Q: What is the target, and where does the binder sit on it?

A: It is a YokE-like PH domain-containing protein from Paenibacillus. The binder, a nanobody, is modelled against a site made mostly of strands, with a few loop residues. All structures and binding changes here come from computation, not from lab measurement.

Q: Here is the target: MIIATQPYYKVERIVAADSIETIIHQRSLCLYSDRIETAYREFQLAEIFDISFRDLGQGQGVLYLHTKQGVYAYPVETAAEPFITEVKRLLP

And the starting nanobody: QLQLVESGGGLVQAGGSLRLSCTASGSILAMGWFRQGPGKEREFVAYIVVIDGNPYYADSVKGRFTISRDNAKNTLYLQMNSLKSEDTAVYYCAAISLAATDFDVWGKGTRVTVSS

How do they meet?

A: Numbering runs sequentially along each chain, not by an antibody scheme. The binder's Phe44, Tyr47, Val49 and Tyr56 cover the target from Tyr64 to Val71, while its Ile51 and Asp52 meet target Arg54. Its CDR3 loop lies along target Val71 to Tyr74 and reaches Arg41. This is our first template, meaning the best design so far.

Q: What happens with tryptophan in place of Tyr47 and glutamine in place of Ile51, around CDR2?

A: Predicted affinity is lower. Tyr47 hydrogen-bonds to target His66 and rests on Gly70 and Val71, while Ile51 leans on target Arg54. The variant cannot be placed reliably, and neither edit can be blamed alone.

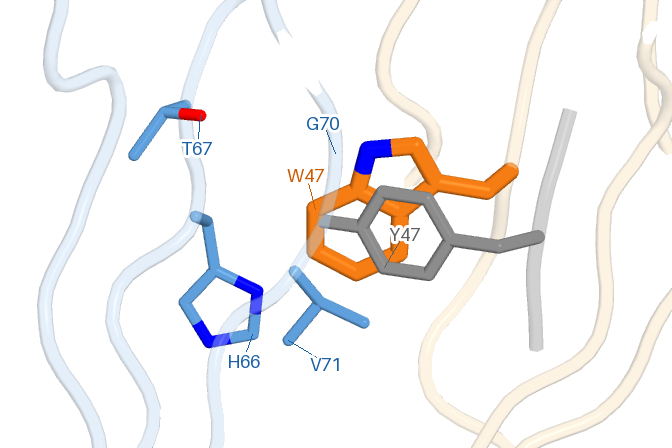
Tryptophan (orange) in place of Tyr47 (gray), with target His66, Gly70 and Val71 (blue). Only one of the repeated predictions is pictured each time, with dashes for its possible hydrogen bonds; some don't hold up in repeat predictions, and the text doesn't count them.

Q: And just leucine in place of Tyr47?

A: That is predicted to be deleterious. Leucine has neither the ring nor the hydroxyl for bonding to target His66, which may be why no clear binding mode emerges.

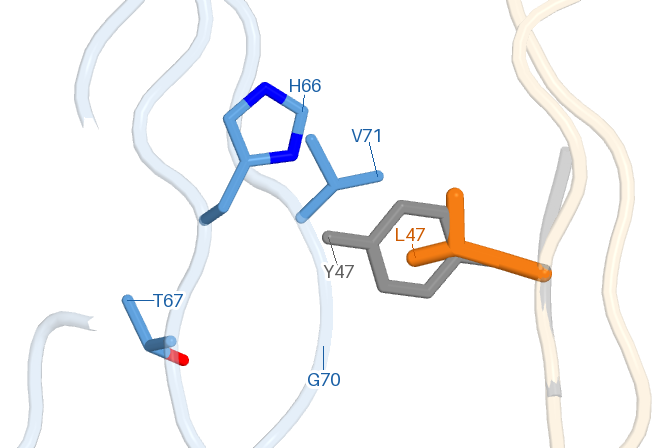
Leucine in place of Tyr47, overlaid on the template's pose near target His66 and Val71.

Q: Phenylalanine in place of Leu29, in CDR1?

A: Predicted affinity drops. Leu29 only grazes target Tyr64 and Ala73, and the variant's placement is uncertain, so the contacts do not explain the loss.

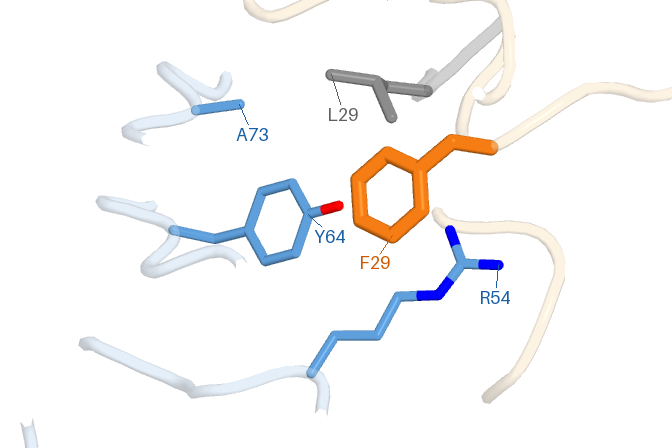
Phenylalanine in place of Leu29, with target Arg54, Tyr64 and Ala73.

Q: Next door, valine in place of Ala30?

A: This is predicted to be beneficial, and it becomes the template. Alanine scarcely reaches target Val71, whereas valine sits against both Val71 and Tyr64, its extra methyl groups probably filling a hydrophobic gap. Binder Tyr56 also gains contact with target Phe49.

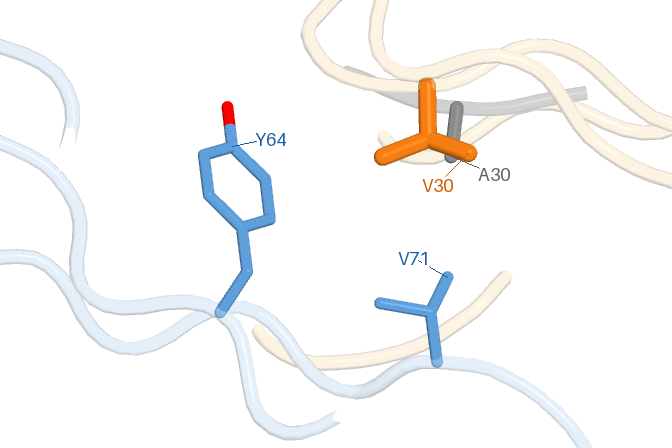
Valine in place of Ala30, with target Tyr64 and Val71.

Q: What about tryptophan in place of Phe103, in CDR3?

A: Predicted affinity is much lower. Phe103 rests against target Val71, and the variant has no dependable pose. The larger double ring may not fit there.

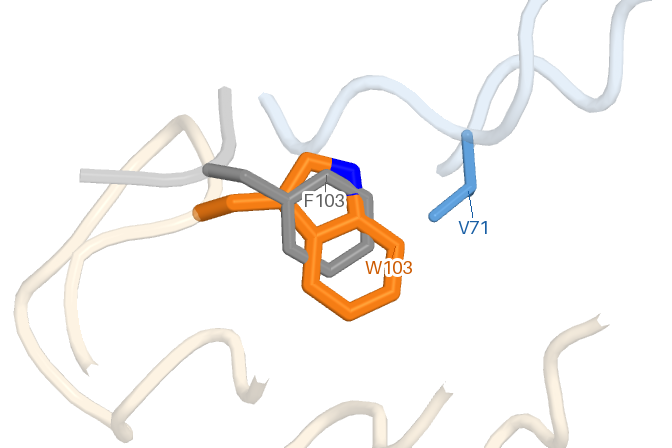
Tryptophan in place of Phe103, with target Val71.

Q: Leucine in place of Val30, with isoleucine in place of Tyr47?

A: The pair is predicted to be strongly deleterious, leaving the pose unresolved. Leucine could crowd target Tyr64 and Val71, and isoleucine cannot keep the hydrogen bond to His66, but their effects are not separable.

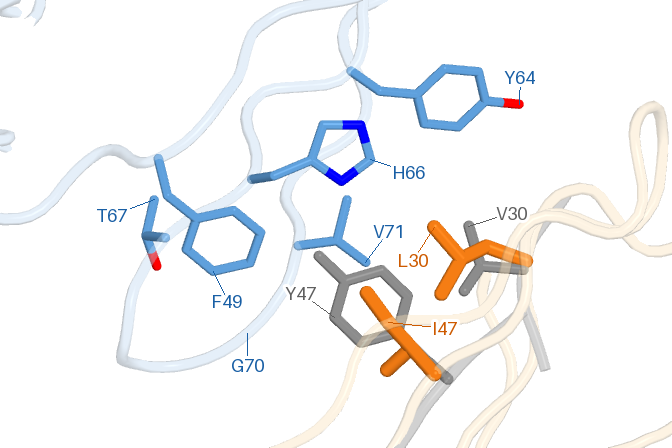
Leucine in place of Val30 and isoleucine in place of Tyr47, overlaid on the template's pose near target Tyr64, His66 and Val71.

Q: Glycine in place of Ala100?

A: It is predicted to be neutral, and the template keeps alanine. Either residue merely brushes target Ala73, so the methyl group seems to contribute little.

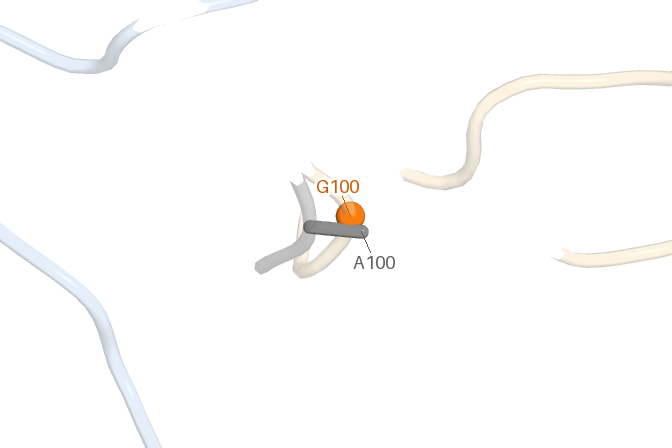
Glycine in place of the binder's Ala100.

Q: Arginine in place of Ile96, plus tyrosine in place of Ala99?

A: Predicted affinity falls sharply. In the template, Ile96 covers target Val71 and Ala73, while Ala99 hardly reaches target Val11. The variant has no trustworthy pose, and this design alone cannot say which edit is responsible.

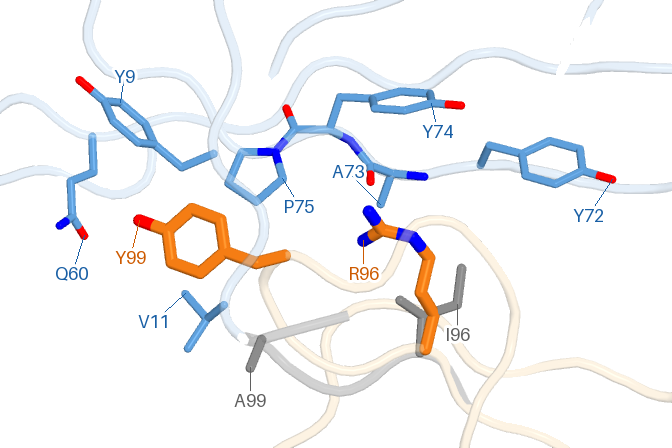
Arginine in place of Ile96 and tyrosine in place of Ala99, overlaid on the template's pose near target Tyr9, Val11 and Ala73.

Q: How does aspartate in place of Tyr47 fare?

A: Predicted affinity is about unchanged, and the template stays. The nanobody sits differently, however. Where tyrosine meets target His66, Gly70 and Val71, aspartate instead forms a salt bridge with Arg13 and a hydrogen bond to Thr22. The tie therefore does not show that aspartate suits the original site.

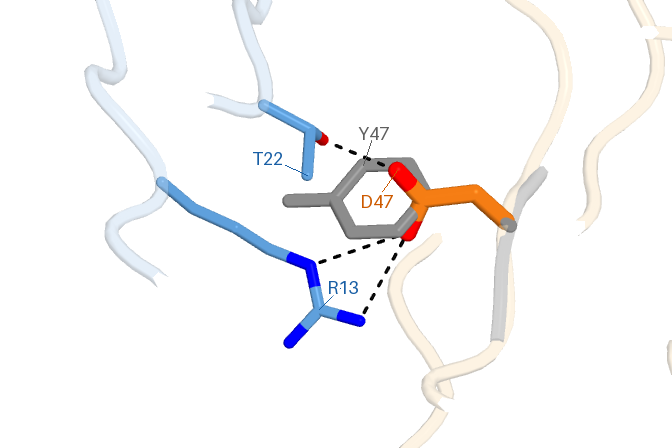
Aspartate in place of Tyr47, with the template overlaid on the new pose near target Arg13 and Thr22.

Q: Tyrosine in place of Val30, and tryptophan in place of Tyr56?

A: Together they are predicted to be highly deleterious. Val30 nestles against target Tyr64 and Val71, and Tyr56 against target Phe49 and His66. Both edits add bulk, so crowding is plausible, though no reliable pose shows it.

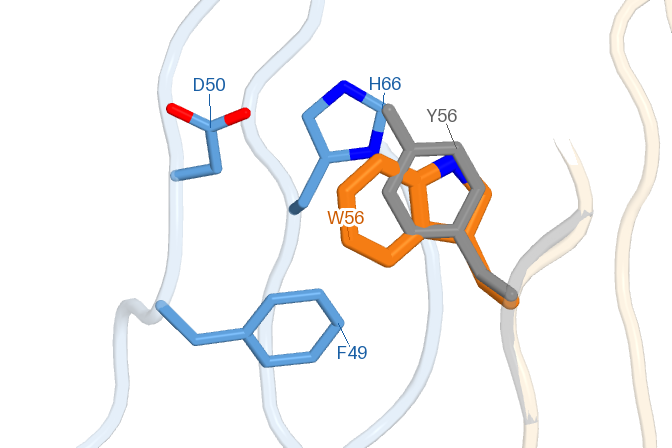
Tryptophan in place of Tyr56, overlaid on the template's pose near target Phe49 and His66.

Q: Tryptophan in place of Tyr47, with leucine in place of Tyr56?

A: Predicted affinity is far lower, and the placement is uncertain. Both tyrosines engage target His66, so the pair may disrupt the fit around it. Each edit's share is unknown.

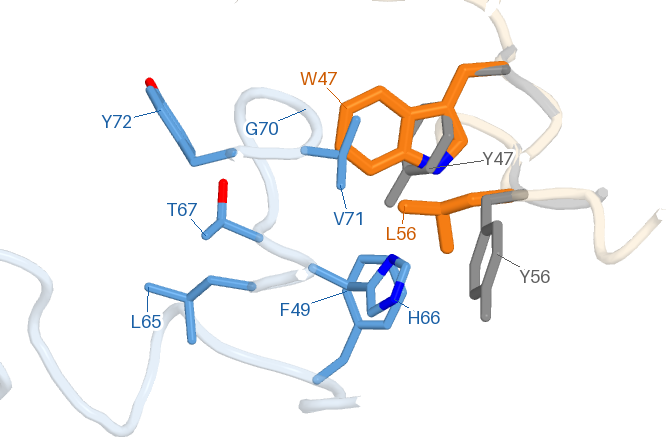
Tryptophan in place of Tyr47 and leucine in place of Tyr56, overlaid on the template's pose near target Phe49, His66 and Val71.

Q: What does arginine in place of Ile96 do alone?

A: It is predicted to be strongly deleterious, with no settled pose. A long, charged side chain probably suits the nonpolar target Val71 and Ala73 poorly. This edit could by itself account for the earlier loss alongside Tyr99.

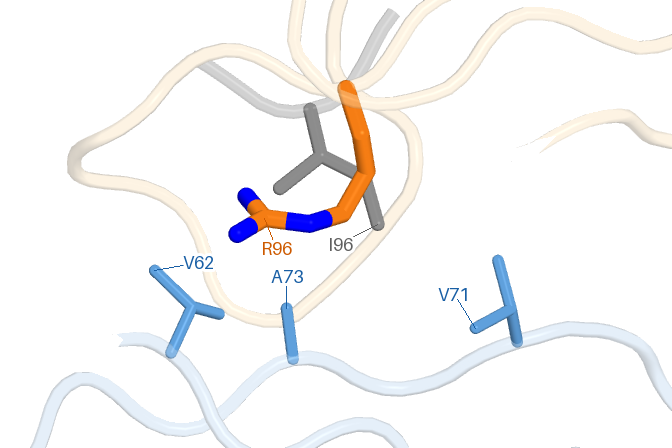
Arginine in place of Ile96, with target Val62, Val71 and Ala73.

Q: Tyrosine in place of Phe103?

A: Predicted affinity drops steeply, and the pose becomes unreliable. Only a hydroxyl is added to the ring that meets target Val71. Taken with the tryptophan result, this suggests a snug spot that resists extra size or polarity.

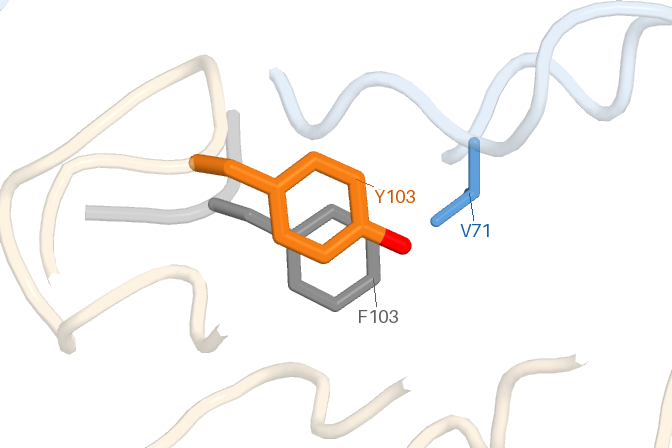
Tyrosine in place of Phe103, with target Val71.

Q: Lysine in place of Val49, in CDR2?

A: That edit is predicted to be very deleterious. Valine lies against target Tyr64, and the variant cannot be positioned with confidence. The cost of burying lysine's charge is a likely reason.

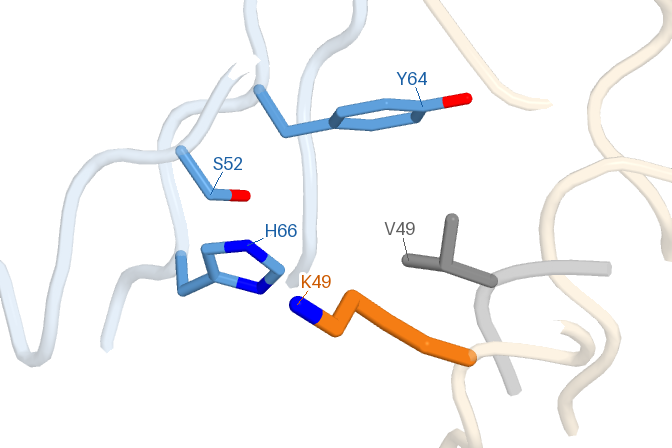
Lysine in place of Val49, with target Ser52, Tyr64 and His66.

Q: Isoleucine in place of Thr101, in CDR3?

A: Predicted affinity is much higher, making this the template. Threonine touches target Ala73 and Tyr74, with a backbone-to-backbone hydrogen bond to Ala73. Isoleucine keeps that bond and lies against target Tyr72 and Tyr74, whose rings probably favor its larger nonpolar surface. Binder Ala99 also gains a backbone hydrogen bond to target Lys10.

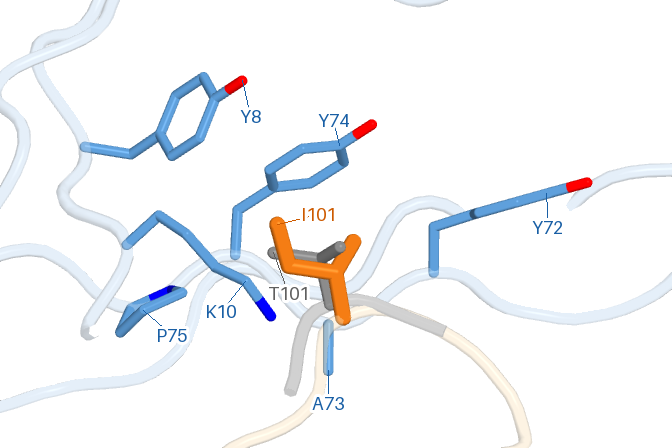
Isoleucine in place of Thr101, with target Lys10, Tyr72, Ala73 and Tyr74.

Q: Isoleucine in place of Val49, together with tyrosine in place of Ala99?

A: The pair is predicted to be beneficial, and both join the template. Ile49 keeps the contact with target Tyr64 and extends to His66. Tyr99 trades the hydrogen bond to target Lys10 for contact with Tyr9 and Val11. Either may help by covering more surface, so neither gets sole credit.

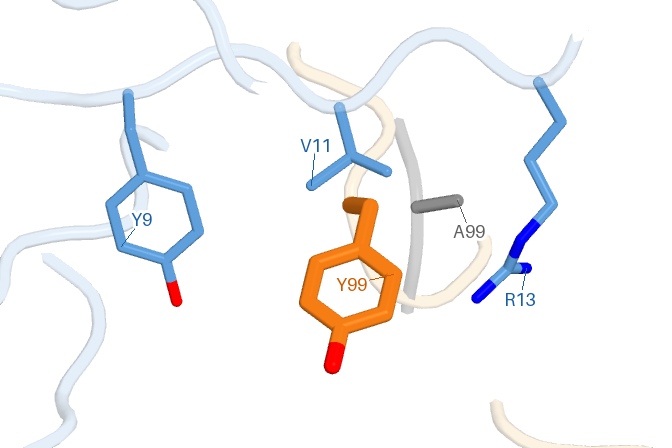
Tyrosine in place of Ala99, with target Tyr9, Val11 and Arg13.

Q: Glutamate in place of Asp102?

A: This is predicted to be neutral, so aspartate stays. Both form a salt bridge with target Arg41 and touch Tyr72, suggesting that either length of acid serves. Binder Tyr47 additionally presses against target His66, with no evident benefit.

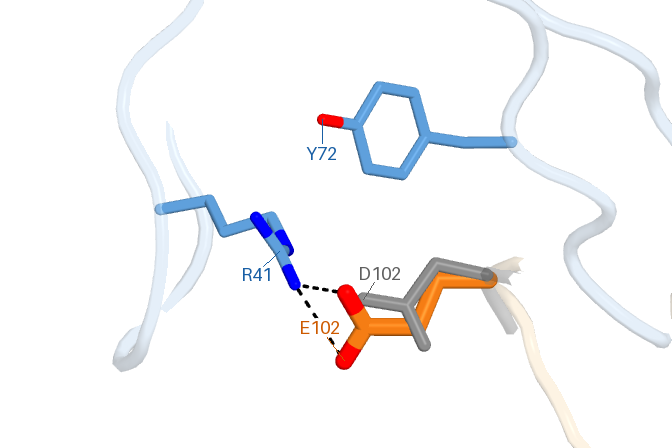
Glutamate in place of Asp102, with target Arg41 and Tyr72.

Q: Which design is best overall?

A: The one carrying Val30, Ile49, Tyr99 and Ile101. Its predicted affinity is far higher than the starting nanobody's, and its interface is modelled with confidence.

Its sequence is: QLQLVESGGGLVQAGGSLRLSCTASGSILVMGWFRQGPGKEREFVAYIIVIDGNPYYADSVKGRFTISRDNAKNTLYLQMNSLKSEDTAVYYCAAISLYAIDFDVWGKGTRVTVSS

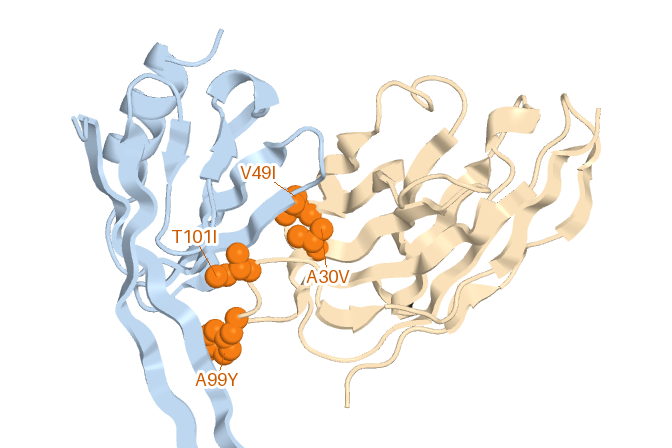
The final complex, with the target pale blue, the binder pale orange and side chains that differ from the start as orange spheres.

Q: So what does this target want from a binder?

A: The predictions favor closely fitted nonpolar side chains across its strands. The binder's Val30, Ile96 and Phe103 gather around target Val71, and its Ile49 meets target Tyr64 and His66. Binder Ile101, the largest single gain, lies against target Tyr72 and Tyr74 while its backbone bonds to Ala73.

Around that core, they favor tyrosine at binder position 47 to bond with target His66, and accept either acid at 102 for target Arg41. The best design also sets Tyr56 against target Phe49, Tyr99 against target Tyr9 and Val11, Phe44 against the target's Lys68 to Gly70 loop, and Asp52 against target Arg54, though none of these is assessed alone.

They disfavor lysine at binder position 49, arginine at 96, phenylalanine at 29, leucine at 47, and larger or more polar rings at 103. In the core, modest nonpolar growth is predicted to serve better than added charge or bulky rings.